Side-chain changes in a minibinder designed against ribosomal protein uS7c

The starting design is a helical minibinder of 83 residues, modelled with its first two helices lying against a largely helical surface of the small ribosomal subunit protein uS7c from Bryopsidales. All structures and binding effects described here come from computation, not experiment.

Target sequence: MSRSKKKIKKRIINPDLKYKSKLIQMFVQRIMKNGKKQLAYKIFFNSLKEIKNKTEQDPIEILEQALRHTLPSVEIKSRRFAGSVYSIPVEINIERSTSLAIRWIISSSKMRSSKKISDQLASELIDNSNKLGNAVRKKEEISKIASRNTRTIKNI

Starting design: SENEIVKLALDLFLAIAGELNSDDFMYLVDKLEEILDAYDDPEKQERLAKEFIKNLKEDLENGKYSEKAKENFDKKYEEFENQ

This is the structural model for those sequences.
């Protein structure tokens, strides 16, 4: 219980060592299928190599920028009120926000036309680092919906 | 059955990953890829993983990486030995 509140206070502009290791673990966990952790690591590492080859930049910097641009501040929750169901924006902490961003990056990468999953992930990460990726668009759509529903719910 | 040494190699890399510059990060990733590529030869995979751990430990003791990387490595390694 108490740990989640402290993480919110520490999230701002901290690119140090803990975030790299934790970030890698979160991506690998989300890539992993059927307990095949070694395959998930291989996919992730191959995507970093592809980023390095294509951009000649630090692939962890690209990864962090992609994440930073994709982080949502809110998510939409359904709530019952007076017999009706409403979509309510709810502020979320950095851990949930990071989890959602990683989910969107991976799901969006799978929609790309490349034959290799690692190339799909690399291309999505590069594009999101430049605010041009599909995961960033997903985050922006959620923010747009949240803005509309806040105005609607205000009259209740 | 599950290759515990391969898992240890990955965990030790993760413990120090935040302390690595880009070149060192990609070098160690290349070494981890060699281990992972040997999935169909468990004896080779384990040998490569043991070699990775040994070389990484030697590099840390020789001061190649930050003191914080050494502390993180030592803590994770002690956790493994105490199992």
């Amino acid at each position: 219980m108490s740990r989640s509140k402290k993480k919110i206070k520490k999230r701002i502009i901290n690119p140090d060592l803990k975030y790299k290791s934790k970030l890698i673990q979160m991506f690998v966990q989300r890539i992993m299928k059927n307990g095949k952790k070694q395959l998930a690591y291989k996919i992730f590492f191959n995507s970093l190599k592809e980023i390095k080859n294509k951009t000649e930049q630090d692939p962890i910097e690209i990864l962090e920028q992609a994440l930073r641009h994709t982080l949502p501040s809110v998510e939409i929750k359904s709530r019952r009120f007076a017999g009706s169901v409403y979509s309510i924006p709810v502020e979320i902490n950095i851990e949930r926000s990071t989890s959602l961003a990683i989910r969107w990056i991976i799901s969006s990468s799978k929609m790309r036309s490349s034959k290799k999953i690692s190339d799909q992930l690399a291309s999505e990460l590069i594009d999101n680092s430049n605010k041009l990726g599909n995961a960033v668009r997903k985050k922006e759509e959620i923010s747009k919906i949240a803005s509309r529903n806040t105005r609607t719910i205000k009259n209740i | 059955s599950e290759n515990e040494i391969v898992k240890l190699a990955l965990d030790l890399f993760l413990a120090i990953a935040g302390e690595l510059n880009s070149d060192d990060f990609m070098y160690l990733v290349d070494k981890l890829e060699e281990i992972l590529d040997a999935y169909d030869d468990p004896e080779k995979q384990e040998r490569l993983a043991k070699e990775f751990i040994k070389n990484l430990k030697e590099d840390l003791e020789n001061g190649k990486y930050s003191e914080k990387a050494k502390e993180n490595f030592d803590k994770k390694y002690e956790e493994f030995e105490n199992q």

The binder's Phe13, Val29, Leu32, Glu33 and Leu36 surround target Phe45, while its Leu10, Leu14 and Leu36 meet target Tyr41. Binder Phe25 rests against the target's Ile24, Leu48 and Ile60. Beside these hydrophobic contacts, binder Asp30 and Asp37 form salt bridges with target Lys49 and Lys42, respectively, and binder Gln45 hydrogen-bonds to target Gln38. Each variant alters the binder alone and is made from, and compared with, the best design so far.

1. Changing tyrosine 39 to glutamate gives a large predicted gain in affinity. Tyr39, in a loop, makes no lasting target contact, whereas Glu39 just reaches target Lys42. Elsewhere, binder Leu10 gains contact with target Phe45 and binder Met26 with target Leu48, although Leu20 loses a backbone hydrogen bond. An acidic side chain plausibly suits this lysine-rich surface, but so light a contact does not fully explain the gain. Glu39 is carried forward.

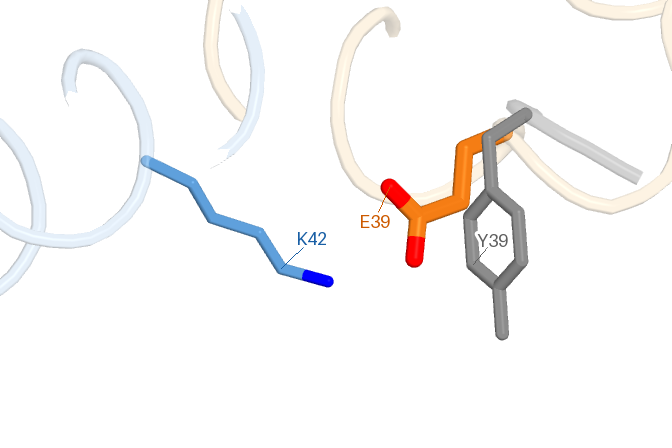
Tyrosine 39 to glutamate near target Lys42, with the old side chain in gray, the new one in orange and the target in blue. In every panel, a dashed line is a polar contact in that particular model; a bond that most other predictions lack is treated as absent in the text.

2. Glutamate 33 to phenylalanine is predicted to be a large loss for binding. Glu33, on helix 2, forms a salt bridge with target Lys49; Phe33 instead lies against the target's Lys42, Phe45 and Asn46. The binder moves, and its Leu10 leaves target Tyr41. The rigid ring may be too bulky to fit without displacing the helices. Glu33 stays.

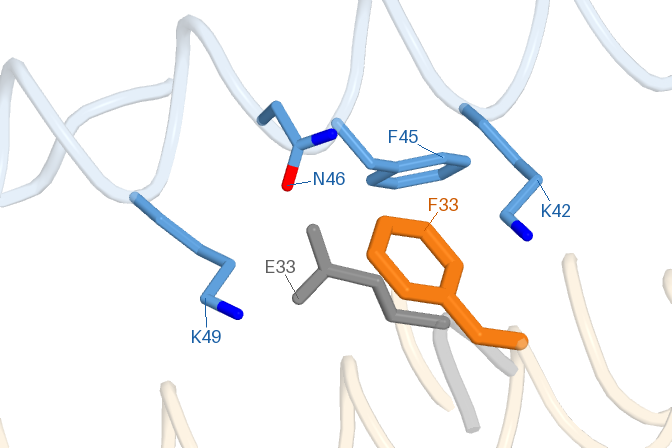
Glutamate 33 to phenylalanine, with target Lys42, Phe45, Asn46 and Lys49.

3. With glutamate 19 changed to threonine, glutamate 39 to aspartate and asparagine 72 to serine, the binder is expected to bind much less tightly. The shorter residues at 19 and 72 lose touch with target Leu17, and Asp39 grazes target Lys37 and Gln38 instead of Lys42. The binder repositions, losing Leu10's contact with target Tyr41 and Phe13's with target Phe45. No single change can be blamed, and none is kept.

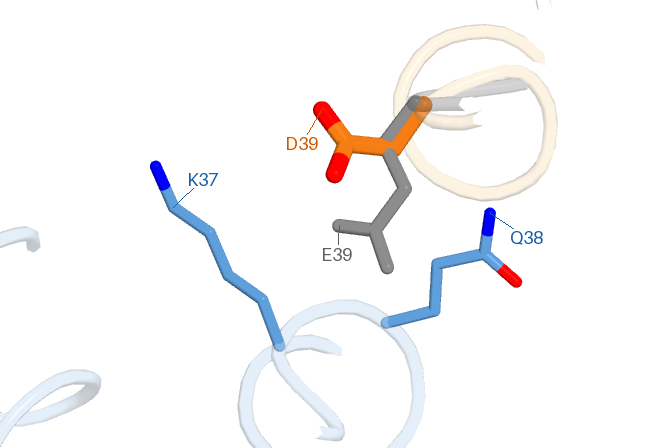
Glutamate 39 to aspartate, with target Lys37 and Gln38 and the old binder laid onto the new pose.

4. When phenylalanine 13 goes to proline, serine 22 to threonine and valine 29 to alanine, the modelled interaction is much weaker than that of the best design so far. Thr22 adds a hydrogen bond to target Asp58, and Ala29 still touches target Phe45, but Pro13 loses that ring. Proline also tends to disrupt helices, making it a likely, though unproven, cause. The variant is set aside.

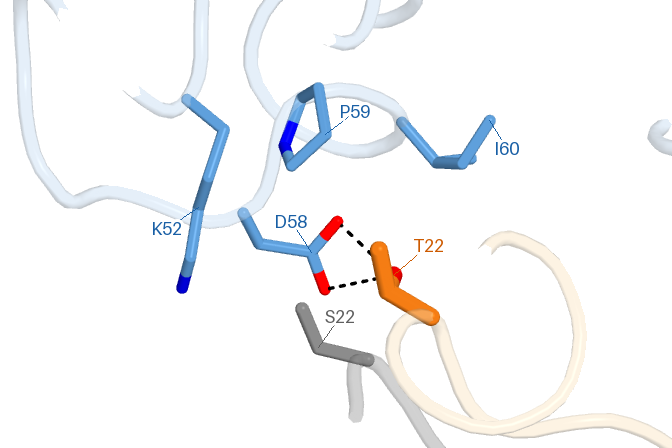
Serine 22 to threonine, with target Lys52, Asp58, Pro59 and Ile60.

5. Versus the best design so far, the aspartate 37 to asparagine variant is probably an equally good binder, by prediction. The neutral amide gives up the salt bridge to target Lys42 and only brushes that residue. This charge pair therefore seems to contribute little, as is common for salt bridges exposed to water. With nothing gained, Asp37 is retained.

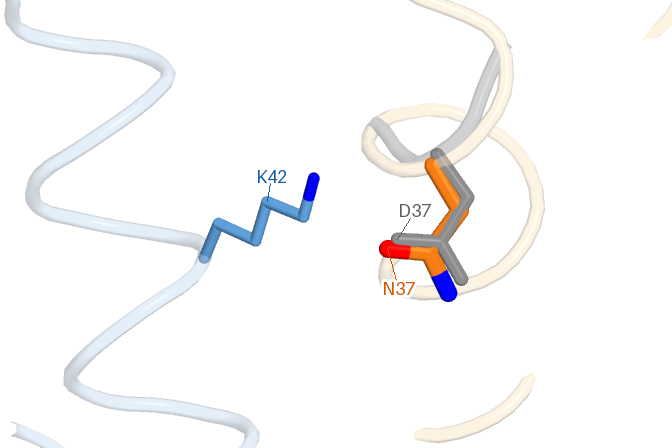
Aspartate 37 to asparagine, beside target Lys42.

6. Changing phenylalanine 25 to methionine gives a computed loss in affinity. Phe25, on helix 2, covers the target's Ile24, Leu48 and Ile60; Met25 keeps only Ile60 of these and reaches toward target Lys20. A narrow, flexible chain apparently fills this hydrophobic patch less well than a broad ring. Phe25 stays.

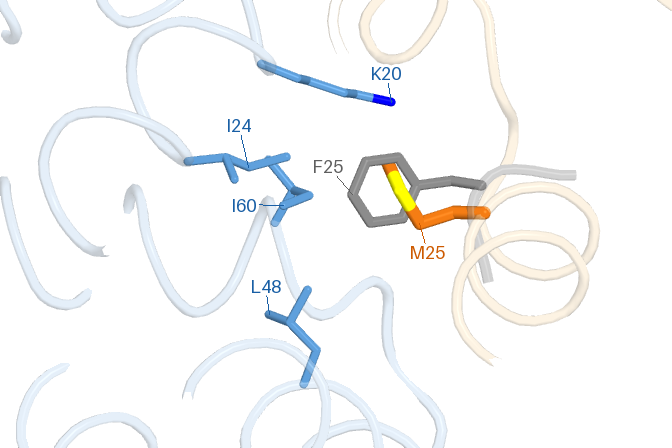
Phenylalanine 25 to methionine, with target Lys20, Ile24, Leu48 and Ile60.

7. Together, leucine 10 to methionine, glutamate 19 to arginine and leucine 32 to asparagine are a large predicted loss for binding. Met10 preserves the contacts with target Tyr41 and Phe45, and Arg19 loses a marginal one with target Leu17. Asn32 scarcely reaches target Phe45, against which Leu32 sits. A polar amide in this hydrophobic cluster could be costly, as could added positive charge near a basic target. None of the changes is adopted.

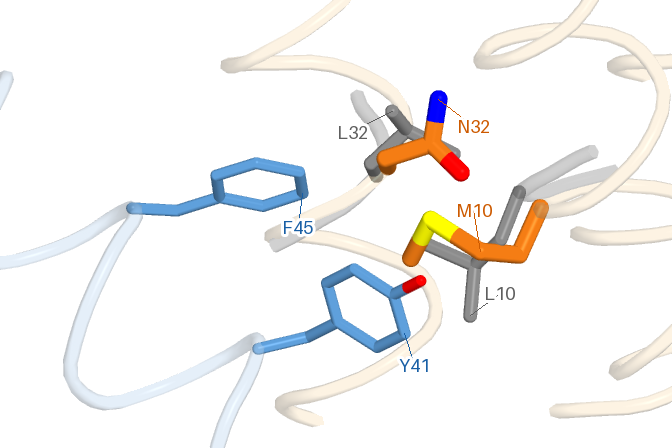
Leucine 10 to methionine and leucine 32 to asparagine, with target Tyr41 and Phe45.

8. Following the change of leucine 36 to serine, the binder is predicted to hold the target far less tightly. Leu36 nestles among the target's Gln38, Tyr41, Lys42 and Phe45, and with serine the binder can no longer be placed reliably. This single change suggests that Leu36 is an anchor whose nonpolar bulk a small hydroxyl side chain cannot replace. Leu36 is retained.

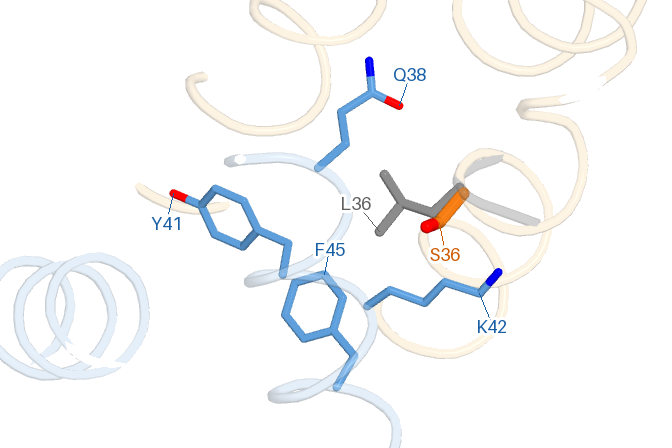
Leucine 36 to serine, laid onto the earlier design's pose, with target Gln38, Tyr41, Lys42 and Phe45.

9. Carrying isoleucine 16 to arginine, phenylalanine 25 to isoleucine and methionine 26 to arginine, the binder forms a much weaker predicted interaction. Ile16 only skims target Leu17, but Phe25 and Met26 together cover the target's Ile24, Leu48, Lys49, Pro59 and Ile60. The variant has no dependable placement, so its contacts cannot be read. Loss of the ring and repulsion from target lysines are both plausible causes. The changes are dropped.

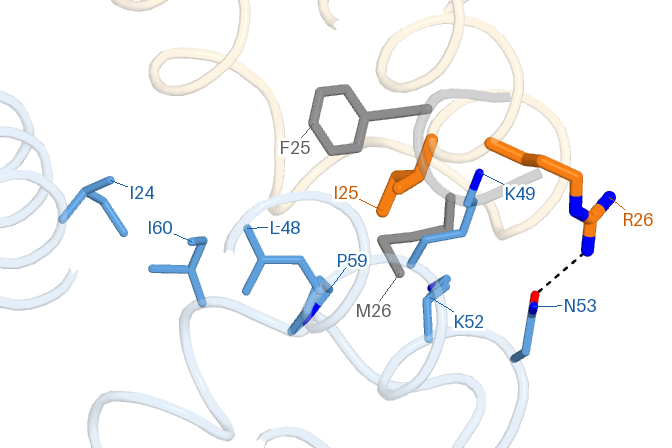
Phenylalanine 25 to isoleucine and methionine 26 to arginine, with target Ile24, Leu48, Lys49, Lys52, Asn53, Pro59 and Ile60.

10. The variant combining alanine 17 to phenylalanine, leucine 32 to phenylalanine and aspartate 37 to asparagine is expected to be much the weaker binder. Ala17 lies at the interface's edge, but Phe17 reaches the target's Phe45, Leu48 and Ile60 as the binder shifts. Phe32 still meets target Phe45, while binder Leu10 loses it. Since Asn37 alone is neutral, crowding by one or both new rings is the likelier cause. The best design so far stands.

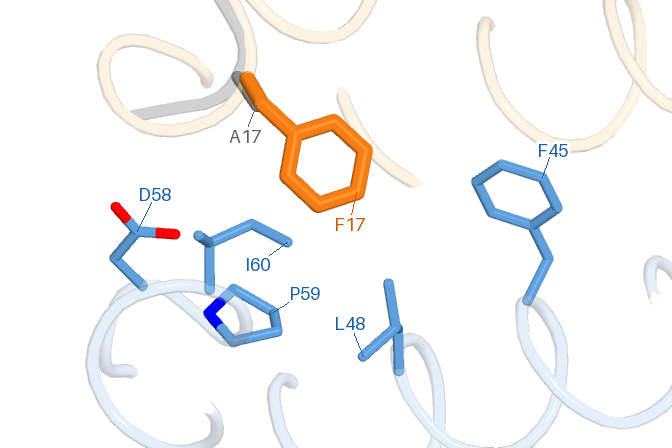
Alanine 17 to phenylalanine, with target Phe45, Leu48, Asp58, Pro59 and Ile60 and the old binder laid onto the new pose.

11. Changing serine 22 to arginine gives a large modelled loss in affinity. Ser22, on helix 2, rests against target Asp58. Arg22 forms salt bridges with both that residue and target Glu61, yet the binder moves from its pose. These favorable-looking contacts do not explain the loss; accommodating the long side chain may disturb the wider fit. Ser22 stays.

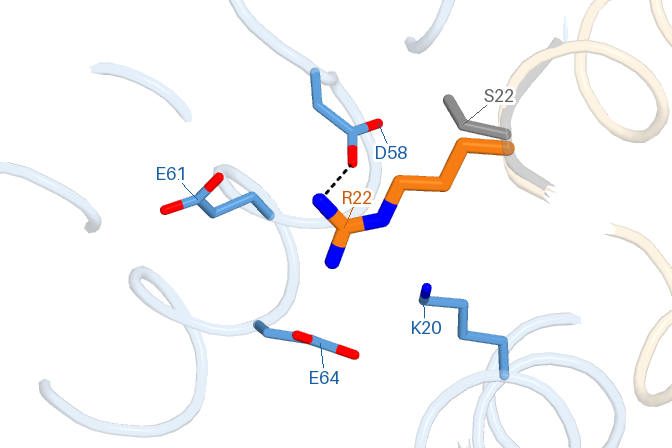
Serine 22 to arginine, with target Lys20, Asp58, Glu61 and Glu64 and the old binder laid onto the new pose.

12. Asparagine 3 to phenylalanine, glutamate 19 to methionine and glutamate 39 to aspartate are jointly a large computed loss for binding. Phe3 trades a hydrogen bond to target Gln38 for contact with target Lys37. Met19 has no stable partner, and Asp39 grazes target Gln38 rather than Lys42. The binder shifts and its Leu36 parts from target Phe45, which may account for some of the loss. None is carried forward.

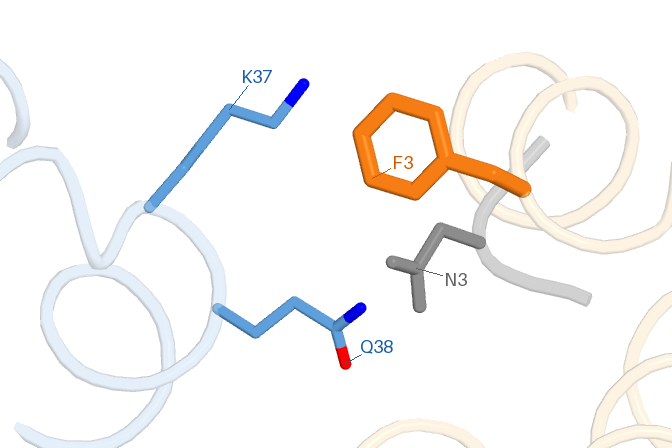
Asparagine 3 to phenylalanine, with target Lys37 and Gln38.

13. After phenylalanine 13 is changed to tyrosine, leucine 14 to glutamine and serine 22 to glutamate, binding is predicted to be much less tight. The original residues contact, in turn, target Phe45, target Ile24 and Gln25, and target Asp58. No trustworthy arrangement emerges for the variant. It plausibly suffers from polar groups on the hydrophobic face of helix 1, from an acid facing Asp58, or from both. The original residues remain.

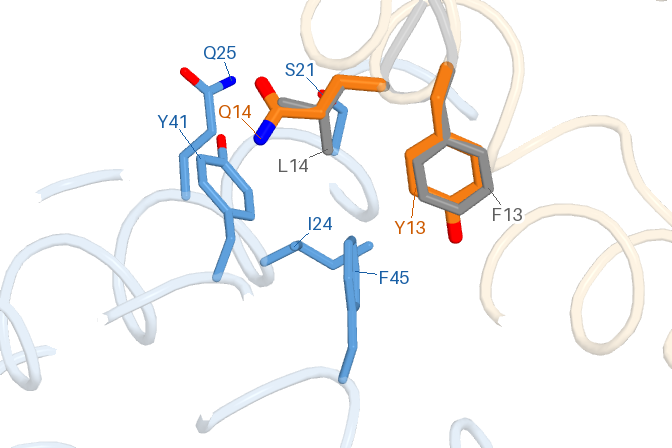
Leucine 14 to glutamine and phenylalanine 13 to tyrosine, laid onto the earlier design's pose, with target Ser21, Ile24, Gln25, Tyr41 and Phe45.

14. With leucine 10 changed to alanine, leucine 14 to isoleucine and methionine 26 to lysine, the computed interaction is far weaker than that of the best design so far. Ala10 loses target Tyr41, Ile14 exchanges target Gln25 for Phe45, and Lys26 leaves target Leu48 and Pro59 while hydrogen-bonding to target Asn53. In the altered pose, binder Phe25 comes off target Ile24 and Ile60. The new polar contact seems a poor exchange for this hydrophobic packing, and the variant is not kept.

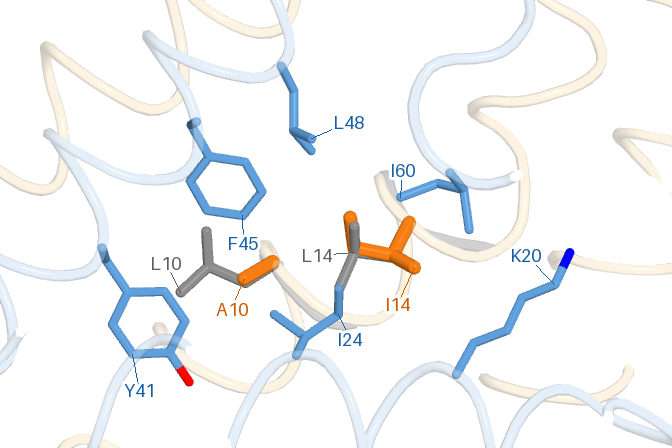
Leucine 14 to isoleucine and leucine 10 to alanine, with target Lys20, Ile24, Tyr41, Phe45, Leu48 and Ile60 and the old binder laid onto the new pose.

15. The glutamate 33 to serine variant is predicted to bind about as well as the best design so far. Ser33 only lightly touches target Asn46 and Lys49. The salt bridge to Lys49 disappears, as does binder Gln45's hydrogen bond to target Gln38. Both appear dispensable, which suggests that the loss with Phe33 reflects the ring more than the missing charge. Glu33 remains in place.

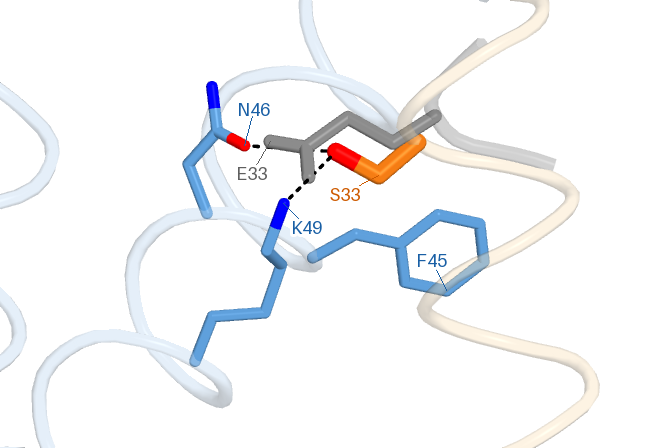
Glutamate 33 to serine, with target Phe45, Asn46 and Lys49.

16. Changing leucine 36 to valine, aspartate 37 to glutamate and glutamine 45 to arginine gives a large predicted loss in affinity. Val36 keeps only target Tyr41, Glu37 swaps the bridge to target Lys42 for a backbone hydrogen bond with target Gln38, and Arg45 loses its partner. The binder moves, taking Leu10 and Phe13 off target Phe45. As with Ser36, too little bulk at the anchor is a reasonable inference, though it is not isolated here. The changes are discarded.

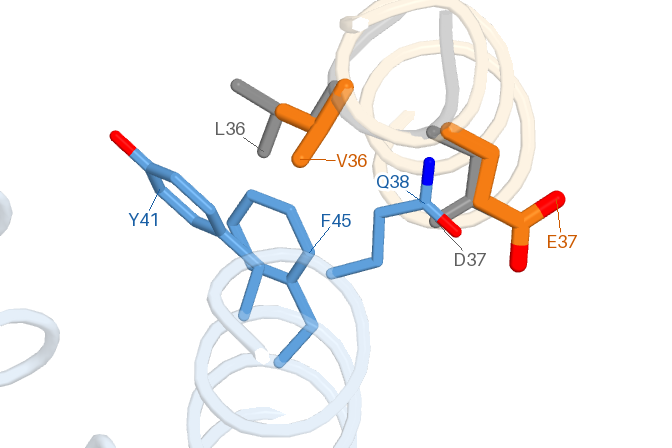
Leucine 36 to valine and aspartate 37 to glutamate, with target Gln38, Tyr41 and Phe45 and the old binder laid onto the new pose.

17. Alanine 15 to glycine, glutamate 19 to lysine and glutamate 39 to valine together amount to a large modelled loss for binding. Gly15 and Lys19 lose faint contacts with target Leu17, and Val39 meets target Gln38 instead of Lys42. The pose changes, separating binder Phe13 from target Phe45. Glycine may loosen helix 1, and the other changes remove negative charge that probably suits this surface. None is retained.

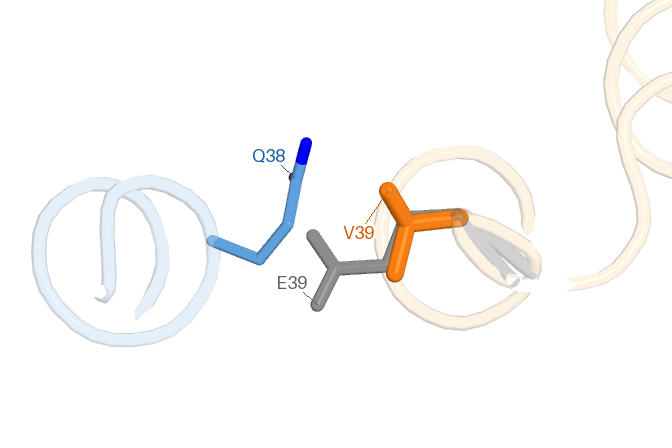
Glutamate 39 to valine, with target Gln38 and the old binder laid onto the new pose.

18. Following isoleucine 5 to glutamate, glutamate 33 to leucine and glutamate 34 to valine, the binder is expected to bind more tightly. Positions 5 and 34 make no persistent target contact before or after. Leu33 gives up the salt bridge to target Lys49 and lies against the target's Lys42, Phe45 and Asn46. These are the partners Phe33 finds, but the smaller leucine reaches them without moving the binder. That may explain the gain, although Leu33 is not tested alone. All three changes are carried forward.

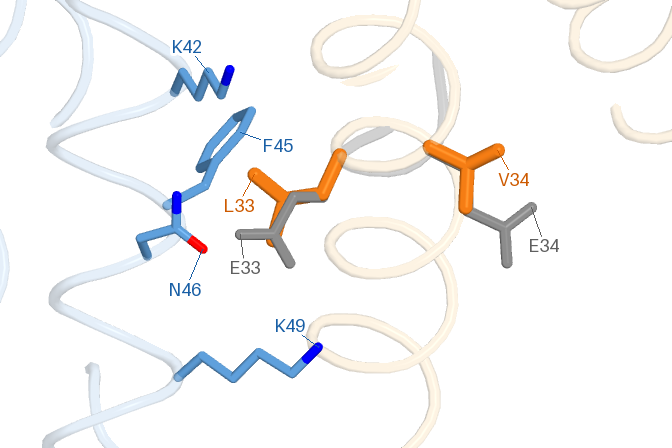
Glutamate 33 to leucine and glutamate 34 to valine, with target Lys42, Phe45, Asn46 and Lys49.

Variant 18 is the best design overall, differing from the start by Glu5, Leu33, Val34 and Glu39. It is predicted to bind much more strongly than the starting design, with a confidently modelled interface in which Glu39 forms a salt bridge with target Lys42.

Final design: SENEEVKLALDLFLAIAGELNSDDFMYLVDKLLVILDAEDDPEKQERLAKEFIKNLKEDLENGKYSEKAKENFDKKYEEFENQ

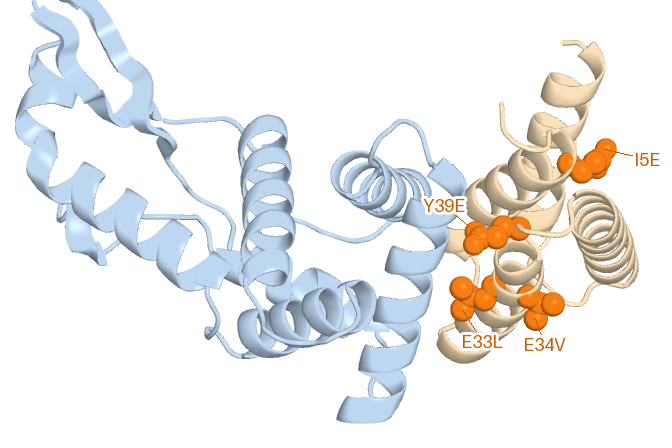
The final complex, with the target in pale blue, the binder in pale orange and side chains that differ from the start as orange spheres.

The predictions favor a binder that closely covers the target's Tyr41 and Phe45 and the adjoining patch of Ile24, Leu48 and Ile60. Single changes support a full-sized leucine at binder position 36 and an aromatic ring at 25. The nonpolar Leu10, Phe13, Leu14, Met26, Val29 and Leu32 complete this face, though they are tested only in combination. Position 33 tolerates serine, and the best design places leucine there.

At the rim, the predictions favor glutamate at binder position 39, near target Lys42, and serine over arginine at 22, while the salt bridges from 33 and 37 each appear expendable. They argue against shrinking the hydrophobic anchors or making them polar, against phenylalanine at 33 and, less certainly, against extra rings, added positive charge, or proline and glycine in helix 1. New contacts do not make up for a displaced binder in any of these variants.